Scientist: The target is a phosphohistidine phosphatase from Parvularculaceae, and the binder is an 81-residue minibinder. How does the starting design sit?
Target sequence: MKRISLLRHAEAAERSPAITDRERPLTKKGREDSRLMGGFLAKSDRLPGLALCSPSTRTRETLDGVNARLAEPLETMIDAAIYEATEEEILEAIKTLPDECDHVLVVGHNPGFHALGVRLADPHESDARELARIANKFPKGALAVFEFDIGAWRKADFGGGRLVQFTRPKDLRK
Starting design: QEVTMAELFADMMRFKDEVLDLLGFDDEDDDFLDIDEEADDYDIIQELMSLAVKVVLGEDPDEIYRERDELLEKARAFAAQ

Predicted structure:
Amino acid sequence: MKRISLLRHAEAAERSPAITDRERPLTKKGREDSRLMGGFLAKSDRLPGLALCSPSTRTRETLDGVNARLAEPLETMIDAAIYEATEEEILEAIKTLPDECDHVLVVGHNPGFHALGVRLADPHESDARELARIANKFPKGALAVFEFDIGAWRKADFGGGRLVQFTRPKDLRK
Amino acid sequence: QEVTMAELFADMMRFKDEVLDLLGFDDEDDDFLDIDEEADDYDIIQELMSLAVKVVLGEDPDEIYRERDELLEKARAFAAQ
């Protein structure tokens, strides 16, 4: 059993001539949402064994917020290959992960994360309500969790994941 | 000429944005994901969300485009009221 958790970076500052896109930091709201998502993950009975994070400021700061609510920060791989990557590129990065890791948290960007979330899902084994929500939008700071009945990451493929969770920061404030 | 699933999905996302604009949602608004049976736009939102799922399920692109066009007319009529 392998588990992929996709976390889209939280709200980031607007584009500005003063900073590159890669340097855009989280807003105050983005930092608050990141911590909220970290608290949610901390209640999981199966924490990620590894975080695979885009090198951008906004993704790293999102992960910082998550780690702040965990008993110990996640072992982290910063991978430039997933910065603004396509869903194919992200999946290829996941397929190279060490097989002793059973659960990866991937912190990245749209549109690749939205496309990946839609394409990973087995539409016949996934919850219909969650599928409808993720098919229509993958909001900033949202978490999507997929389960794969596989023993090795190299066997992960589109259409093979059961979408078991789709949670926005606002869902945790209700 | 056949449309790919990726092209169809991209078209439906652009269509979704167009409908949401007509209904008064801004670019970052995700409140429409919480279906409100009491809202005046409920039927339009329900149909809109269903279209994206039909793409994921691999339903016939010609039927999906027909439904898109019918839903756009409903959305325009709603926005004109």

Colleague: In the model, three parts of the binder meet the target. On helix 1, Phe9 rests on the target's His114 and Val118, and Lys16 lies against Asn136. An acidic loop, residues 27 to 34, faces a basic patch: Glu28 pairs with Lys140, Asp30 with Arg168 and Lys170, Asp31 with Lys170, and Asp34 with Arg168 and Lys174. On helix 2, Met49, Ala52, Val53 and Leu57 cover a stretch from Pro123 to Asn136. All of this, structures and binding effects alike, is computed; nothing here has been measured in a laboratory. Each variant is compared with the working design and replaces it only if predicted to be better.

Scientist: Take F32K+M49E+A52Y. Which is predicted to bind more tightly, this variant or the working design?

Colleague: Phe32 packs against the target's Asn136 and Lys137. Met49 covers Ala132, Arg133 and Asn136, and its backbone hydrogen-bonds to Asn136. Ala52 sits on Ala135. The working design is predicted to bind far more tightly. The model can't place the variant dependably, so there are no new contacts to read. Charge and bulk in a packed surface may be the trouble, but the three substitutions can't be separated.

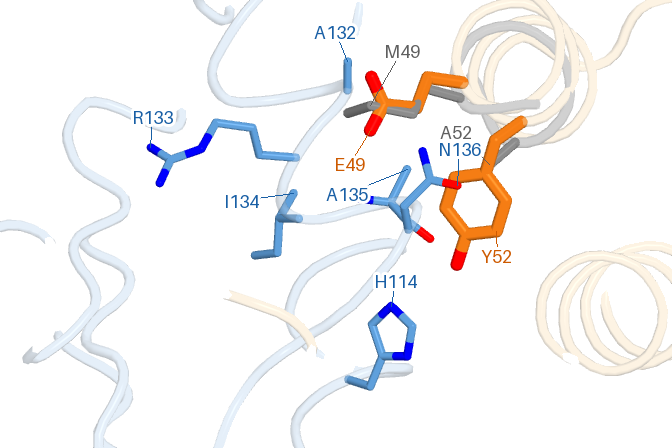
M49E and A52Y laid onto the earlier design's pose, old side chains gray, new ones orange, and target residues blue, including Ala132, Arg133, Ala135 and Asn136. Throughout, dashed lines are the polar contacts of just the one model drawn; the text counts only contacts that most of the models share.

Scientist: Next, D30H+L33F+D34N in the loop. Is that predicted to be an improvement?

Colleague: Asp30 pairs with Arg168 and Lys170, packs on Lys137, Pro139 and Arg168, and makes a backbone hydrogen bond to Arg168. Leu33 lies on Arg133 and Lys137. Asp34 pairs with Arg168 and Lys174, though the target's Asp171 is close by. No, it is a large predicted step backward, again without a trustworthy pose. Two acids facing a basic patch are gone, which probably hurts, but Phe33 may contribute.

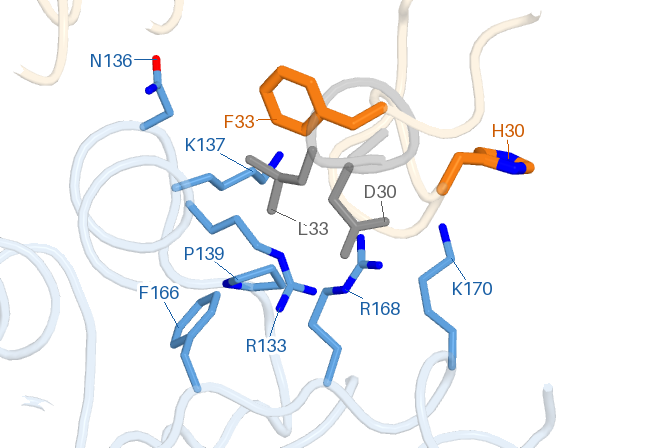
L33F and D30H laid onto the earlier design's pose, near the target's Arg133, Lys137, Pro139, Arg168 and Lys170.

Scientist: And E28K+F32V+D34M: enhancing, neutral or detrimental?

Colleague: Glu28 pairs with Lys140, Phe32 packs on Asn136 and Lys137, and Asp34 makes the salt bridges just described. Strongly detrimental, by prediction, and the model settles on no clear arrangement. Lys28 would put like charge near Lys140, a plausible part of the loss, though the blame can't be divided.

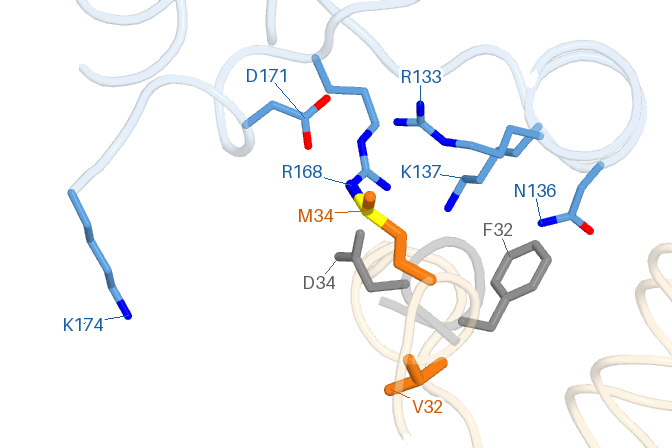
Close-up of D34M and F32V, with the target's Arg133, Asn136, Lys137, Arg168, Asp171 and Lys174.

Scientist: What about a single substitution, D29Q? Does it push predicted affinity up or down?

Colleague: Asp29 touches the target only through a backbone hydrogen bond to Lys137. Down, plainly, in the prediction. Gln29 keeps that same backbone bond, so the contacts don't explain the loss.

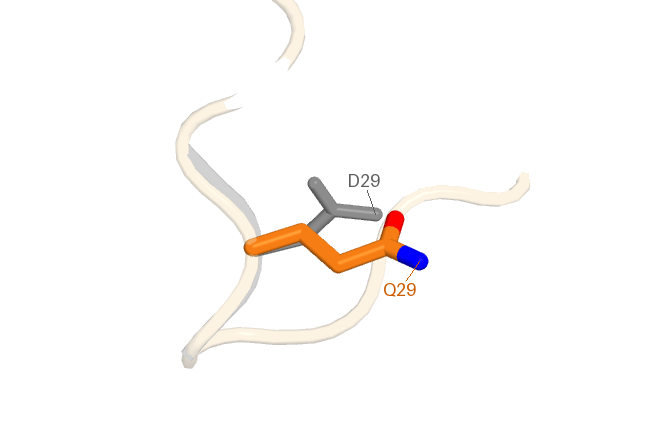
Close-up of D29Q; no target residue is near enough to be drawn.

Scientist: D43P, at the start of helix 2. Is predicted binding higher or lower?

Colleague: Asp43 has no steady contact with the target. Lower, by a plain margin. Pro43 touches nothing either, but changes appear elsewhere: Met49 loses its packing on Arg133 and its backbone bond to Asn136, and Ala52 leaves Ala135. Lys16 gains a hydrogen bond to Asn136's backbone, and Leu33 a backbone bond to Arg133. Proline fits poorly within most helices, so it may be disturbing helix 2.

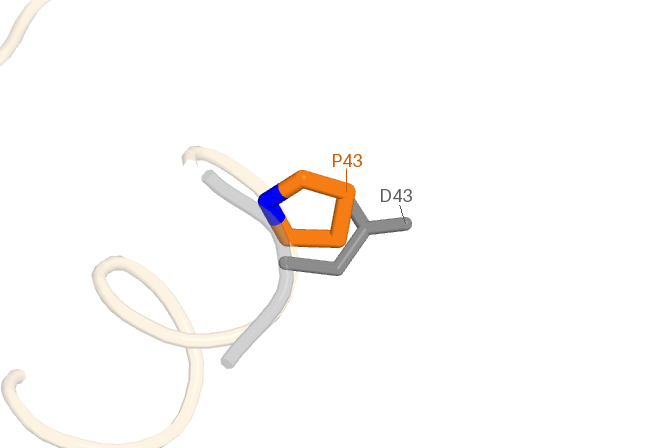
Close-up of D43P; no target residue is near enough to be drawn.

Scientist: Back to position 29, with D29E. Which is the tighter predicted binder?

Colleague: Asp29 still offers just its backbone bond to Lys137. The working design is, plainly. Glu29 keeps the bond, while Glu28 trades its salt bridge with Lys140 for a backbone bond to Lys137. Glutamate keeps the charge and still loses, as glutamine did; both are longer than aspartate, so length may be what matters.

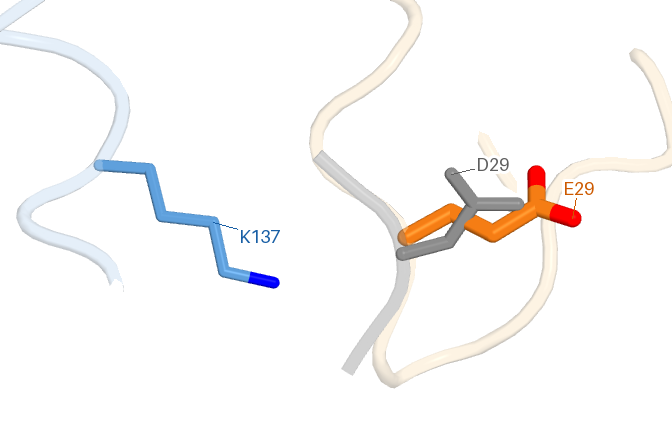
Close-up of D29E beside the target's Lys137.

Scientist: A39L, at the far end of the loop. Would the prediction call it an improvement?

Colleague: Ala39 has no steady contact with the target. No, it is a large step backward, and the predicted pose is no longer reliable. Contacts can't explain that; the added bulk may upset the binder's own packing.

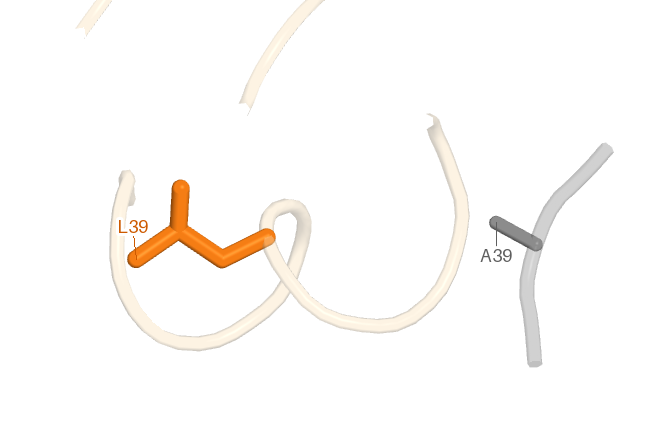
A39L laid onto the earlier design's pose; no target residue is near enough to be drawn.

Scientist: How would you classify D34Y+M49W+A52Q?

Colleague: Asp34 pairs with Arg168 and Lys174, Met49 packs on Ala132, Arg133 and Asn136, and Ala52 sits on Ala135. Detrimental, and heavily so, in the prediction. No firm pose emerges. The variant removes a charge, enlarges one packed side chain and makes another polar; any of these could be responsible.

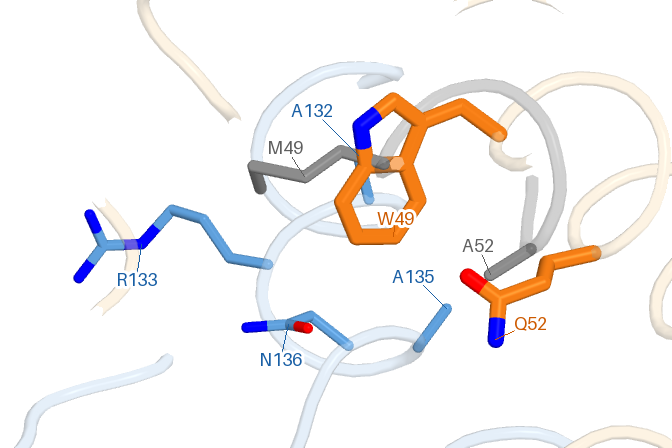
Close-up of M49W and A52Q, with the target's Ala132, Arg133, Ala135 and Asn136.

Scientist: L48R, next door to Met49. Up or down?

Colleague: Leu48 only grazes Asn136. Far down, by prediction, with the binder's placement now uncertain. So slight a contact hardly accounts for it; a charge replacing a greasy side chain may unsettle the helix's packing.

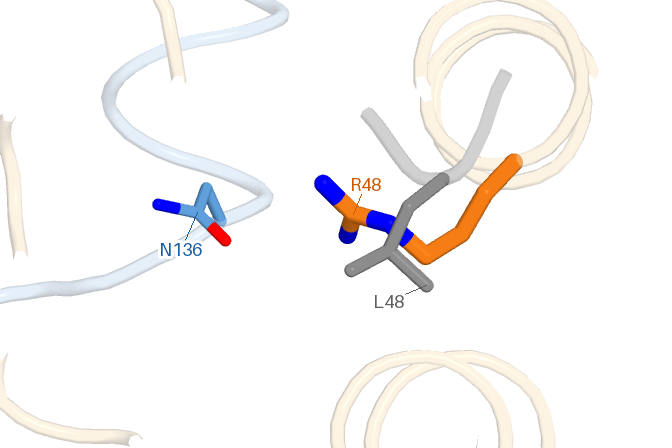
Close-up of L48R near the target's Asn136.

Scientist: V56T, further along helix 2. Higher or lower?

Colleague: Val56 makes light contact with Val118, Pro123, Leu131 and Ala135. Predicted binding is plainly lower. Thr56 packs on Val118, but Asp30 loses its packing on Lys137. A more polar side chain probably suits these mostly greasy neighbors less well.

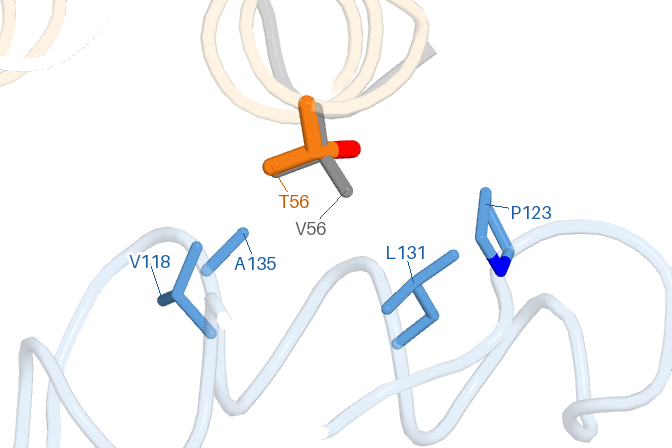
Close-up of V56T with the target's Val118, Pro123, Leu131 and Ala135.

Scientist: M5P+M12H+E63D, then. Does this variant or the working design bind more tightly in the prediction?

Colleague: None of the three old residues steadily touches the target. The variant does, by a plain margin, so all three substitutions carry forward. The new residues make no contacts themselves, but Lys16 now hydrogen-bonds to Asn136's backbone and Asp34 pairs with Arg133. The effect looks indirect, and nothing shows which substitution earns it.

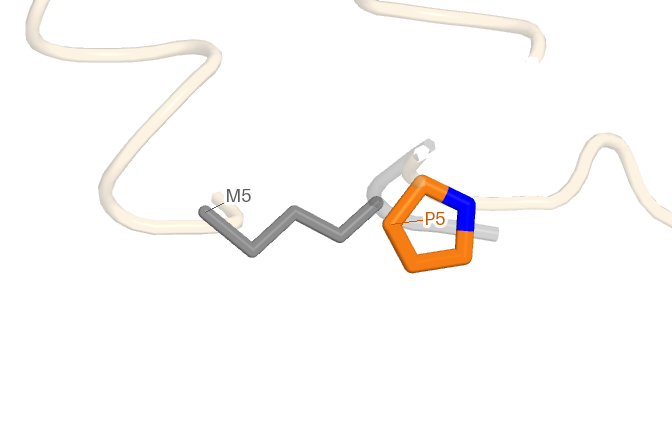
Close-up of M5P; no target residue is near enough to be drawn.

Scientist: On that new working design, is R66A a predicted improvement?

Colleague: Arg66, on helix 3, has no steady contact with the target. No, the two are roughly equal, and the working design stays. Ala66 touches nothing either, which fits a position away from the interface.

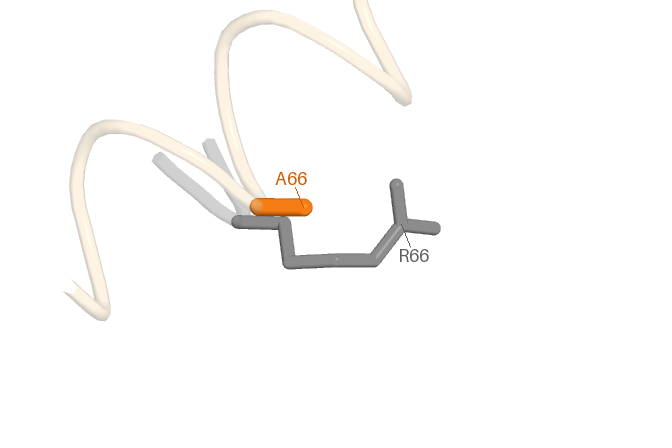
Close-up of R66A; no target residue is near enough to be drawn.

Scientist: D34V alone: enhancing, neutral or detrimental?

Colleague: Asp34 now pairs with Arg129, Arg133 and Arg168, with Asp171 still close. Strongly detrimental, the model predicts, and the pose becomes unreliable. Here the substitution stands by itself: valine has no charge to offer those arginines, which likely explains much of the loss.

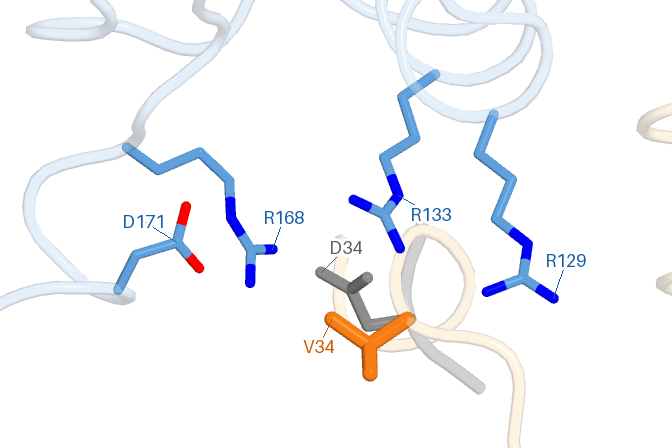
Close-up of D34V with the target's Arg129, Arg133, Arg168 and Asp171.

Scientist: V56I adds a little more grease. Which way does predicted affinity go?

Colleague: Val56 packs on Val118 in this working design. Down, plainly. Ile56 reaches Val118, Pro123, Leu131 and Ala135, and Leu33 gains Pro139, yet Asp34 loses its pairing with Arg133 and Arg168, and Met49 its backbone bond to Asn136. The extra size may shift the binder slightly, costing more than it gains.

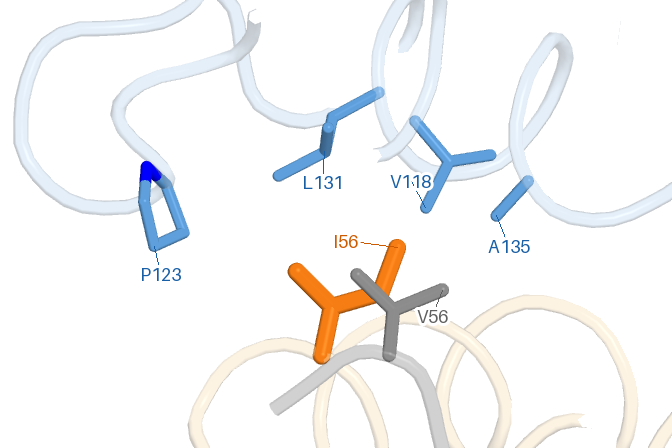
Close-up of V56I with the target's Val118, Pro123, Leu131 and Ala135.

Scientist: A6E, on helix 1. Higher or lower?

Colleague: Ala6 has no steady contact with the target. Neither; predicted binding is essentially the same. Glu6 pairs with Arg119 but sits near Glu87 and Glu88, so attraction and repulsion may roughly cancel.

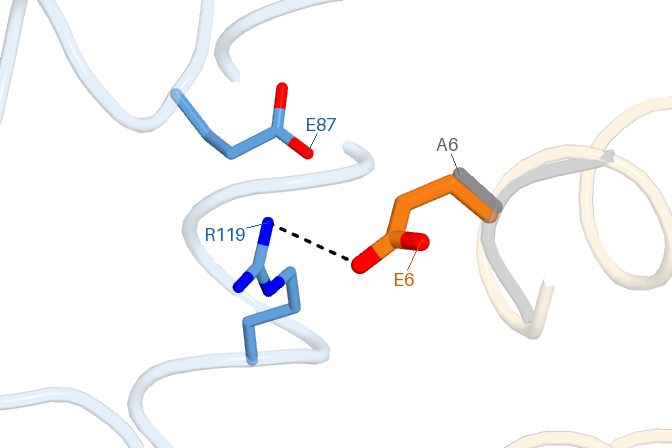
Close-up of A6E with the target's Glu87 and Arg119.

Scientist: D40P, in the loop just before helix 2. Which is predicted to bind more tightly?

Colleague: Asp40 has no steady contact with the target. The variant is, by a plain margin, so D40P joins the working design. Pro40 makes no contact either. Perhaps proline stiffens the loop, but the contacts don't show it.

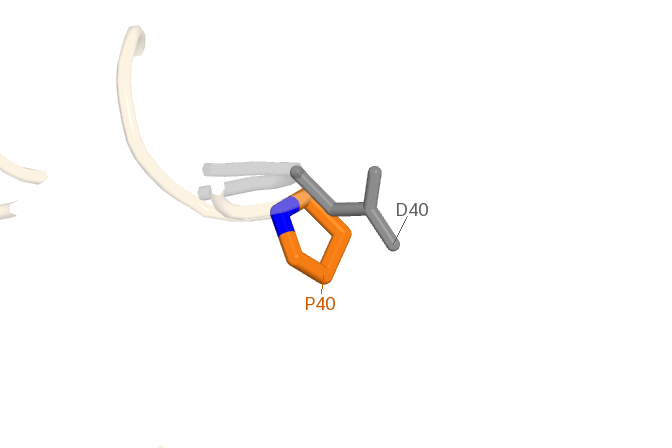
Close-up of D40P; no target residue is near enough to be drawn.

Scientist: L33F+M49Q+L57N. A predicted improvement?

Colleague: Leu33 packs on Arg133, Lys137 and Arg168; Met49 covers Ala132, Arg133 and Asn136, with its backbone bond to Asn136; Leu57 rests on Pro123. No, it is a large step backward, with no dependable pose. Two greasy side chains become polar, a likely cost, though Phe33 can't be cleared.

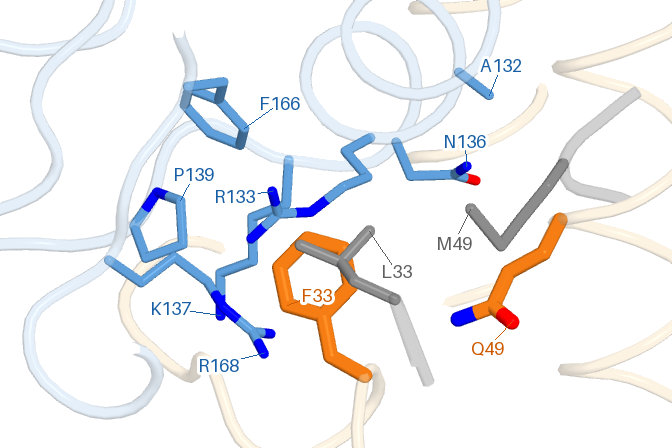
Close-up of L33F and M49Q with target residues including Ala132, Arg133, Asn136, Lys137 and Arg168.

Scientist: And A6E+D34V+A52G?

Colleague: Ala6 touches nothing steadily, Asp34 pairs with Arg168 and Lys174, and Ala52 sits on Ala135. Detrimental, by a wide predicted margin, and the placement is again unclear. D34V alone does similar damage and A6E alone is neutral, so losing Asp34's charge is the likeliest cause; A52G remains untested by itself.

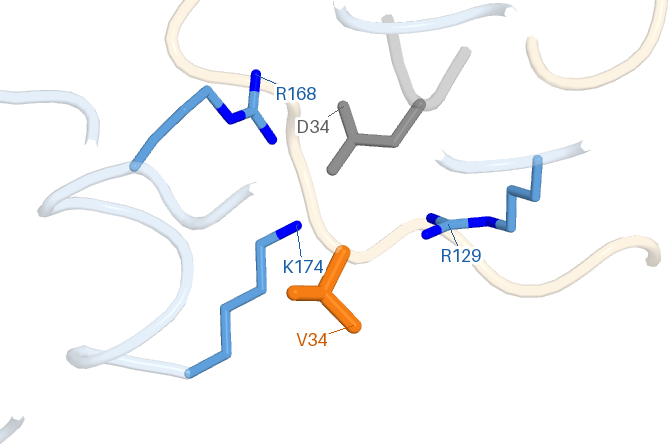
D34V laid onto the earlier design's pose, with the target's Arg129, Arg168 and Lys174.

Scientist: Which design is best overall, then?

Colleague: The starting design with M5P+M12H+E63D+D40P, predicted to bind better than the start.
Final design: QEVTPAELFADHMRFKDEVLDLLGFDDEDDDFLDIDEEAPDYDIIQELMSLAVKVVLGEDPDDIYRERDELLEKARAFAAQ

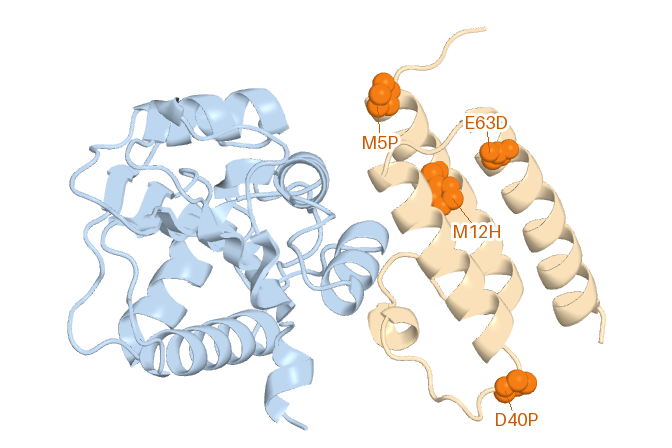
The whole final complex, target pale blue and binder pale orange, with the side chains that differ from the start as orange spheres.

Scientist: So what does this target want from a binder?

Colleague: The predictions favor acids in the loop, facing the target's lysines and arginines. Asp34 has the clearest support, since replacing it alone is very costly. Glu28 and Asp30 look useful too, but they change only in company. Asp29 is best left alone: even glutamate is worse.

On helix 2, the predictions favor a snug, greasy face. Val56 suits its place better than threonine or isoleucine, and Leu48 shouldn't become arginine. Met49, Ala52 and Leu57 probably belong to the same rule, though they are tested only in combinations, as are Phe32 and Leu33 in the loop. Phe9, Lys16, Asp31 and Val53 also make contacts, but no variant tests them.

Away from the contacts, backbone and fold still matter. Proline is favored at 40 but not at 43, and leucine at 39 is best avoided. The gain from M5P+M12H+E63D belongs to the set, not to any one member.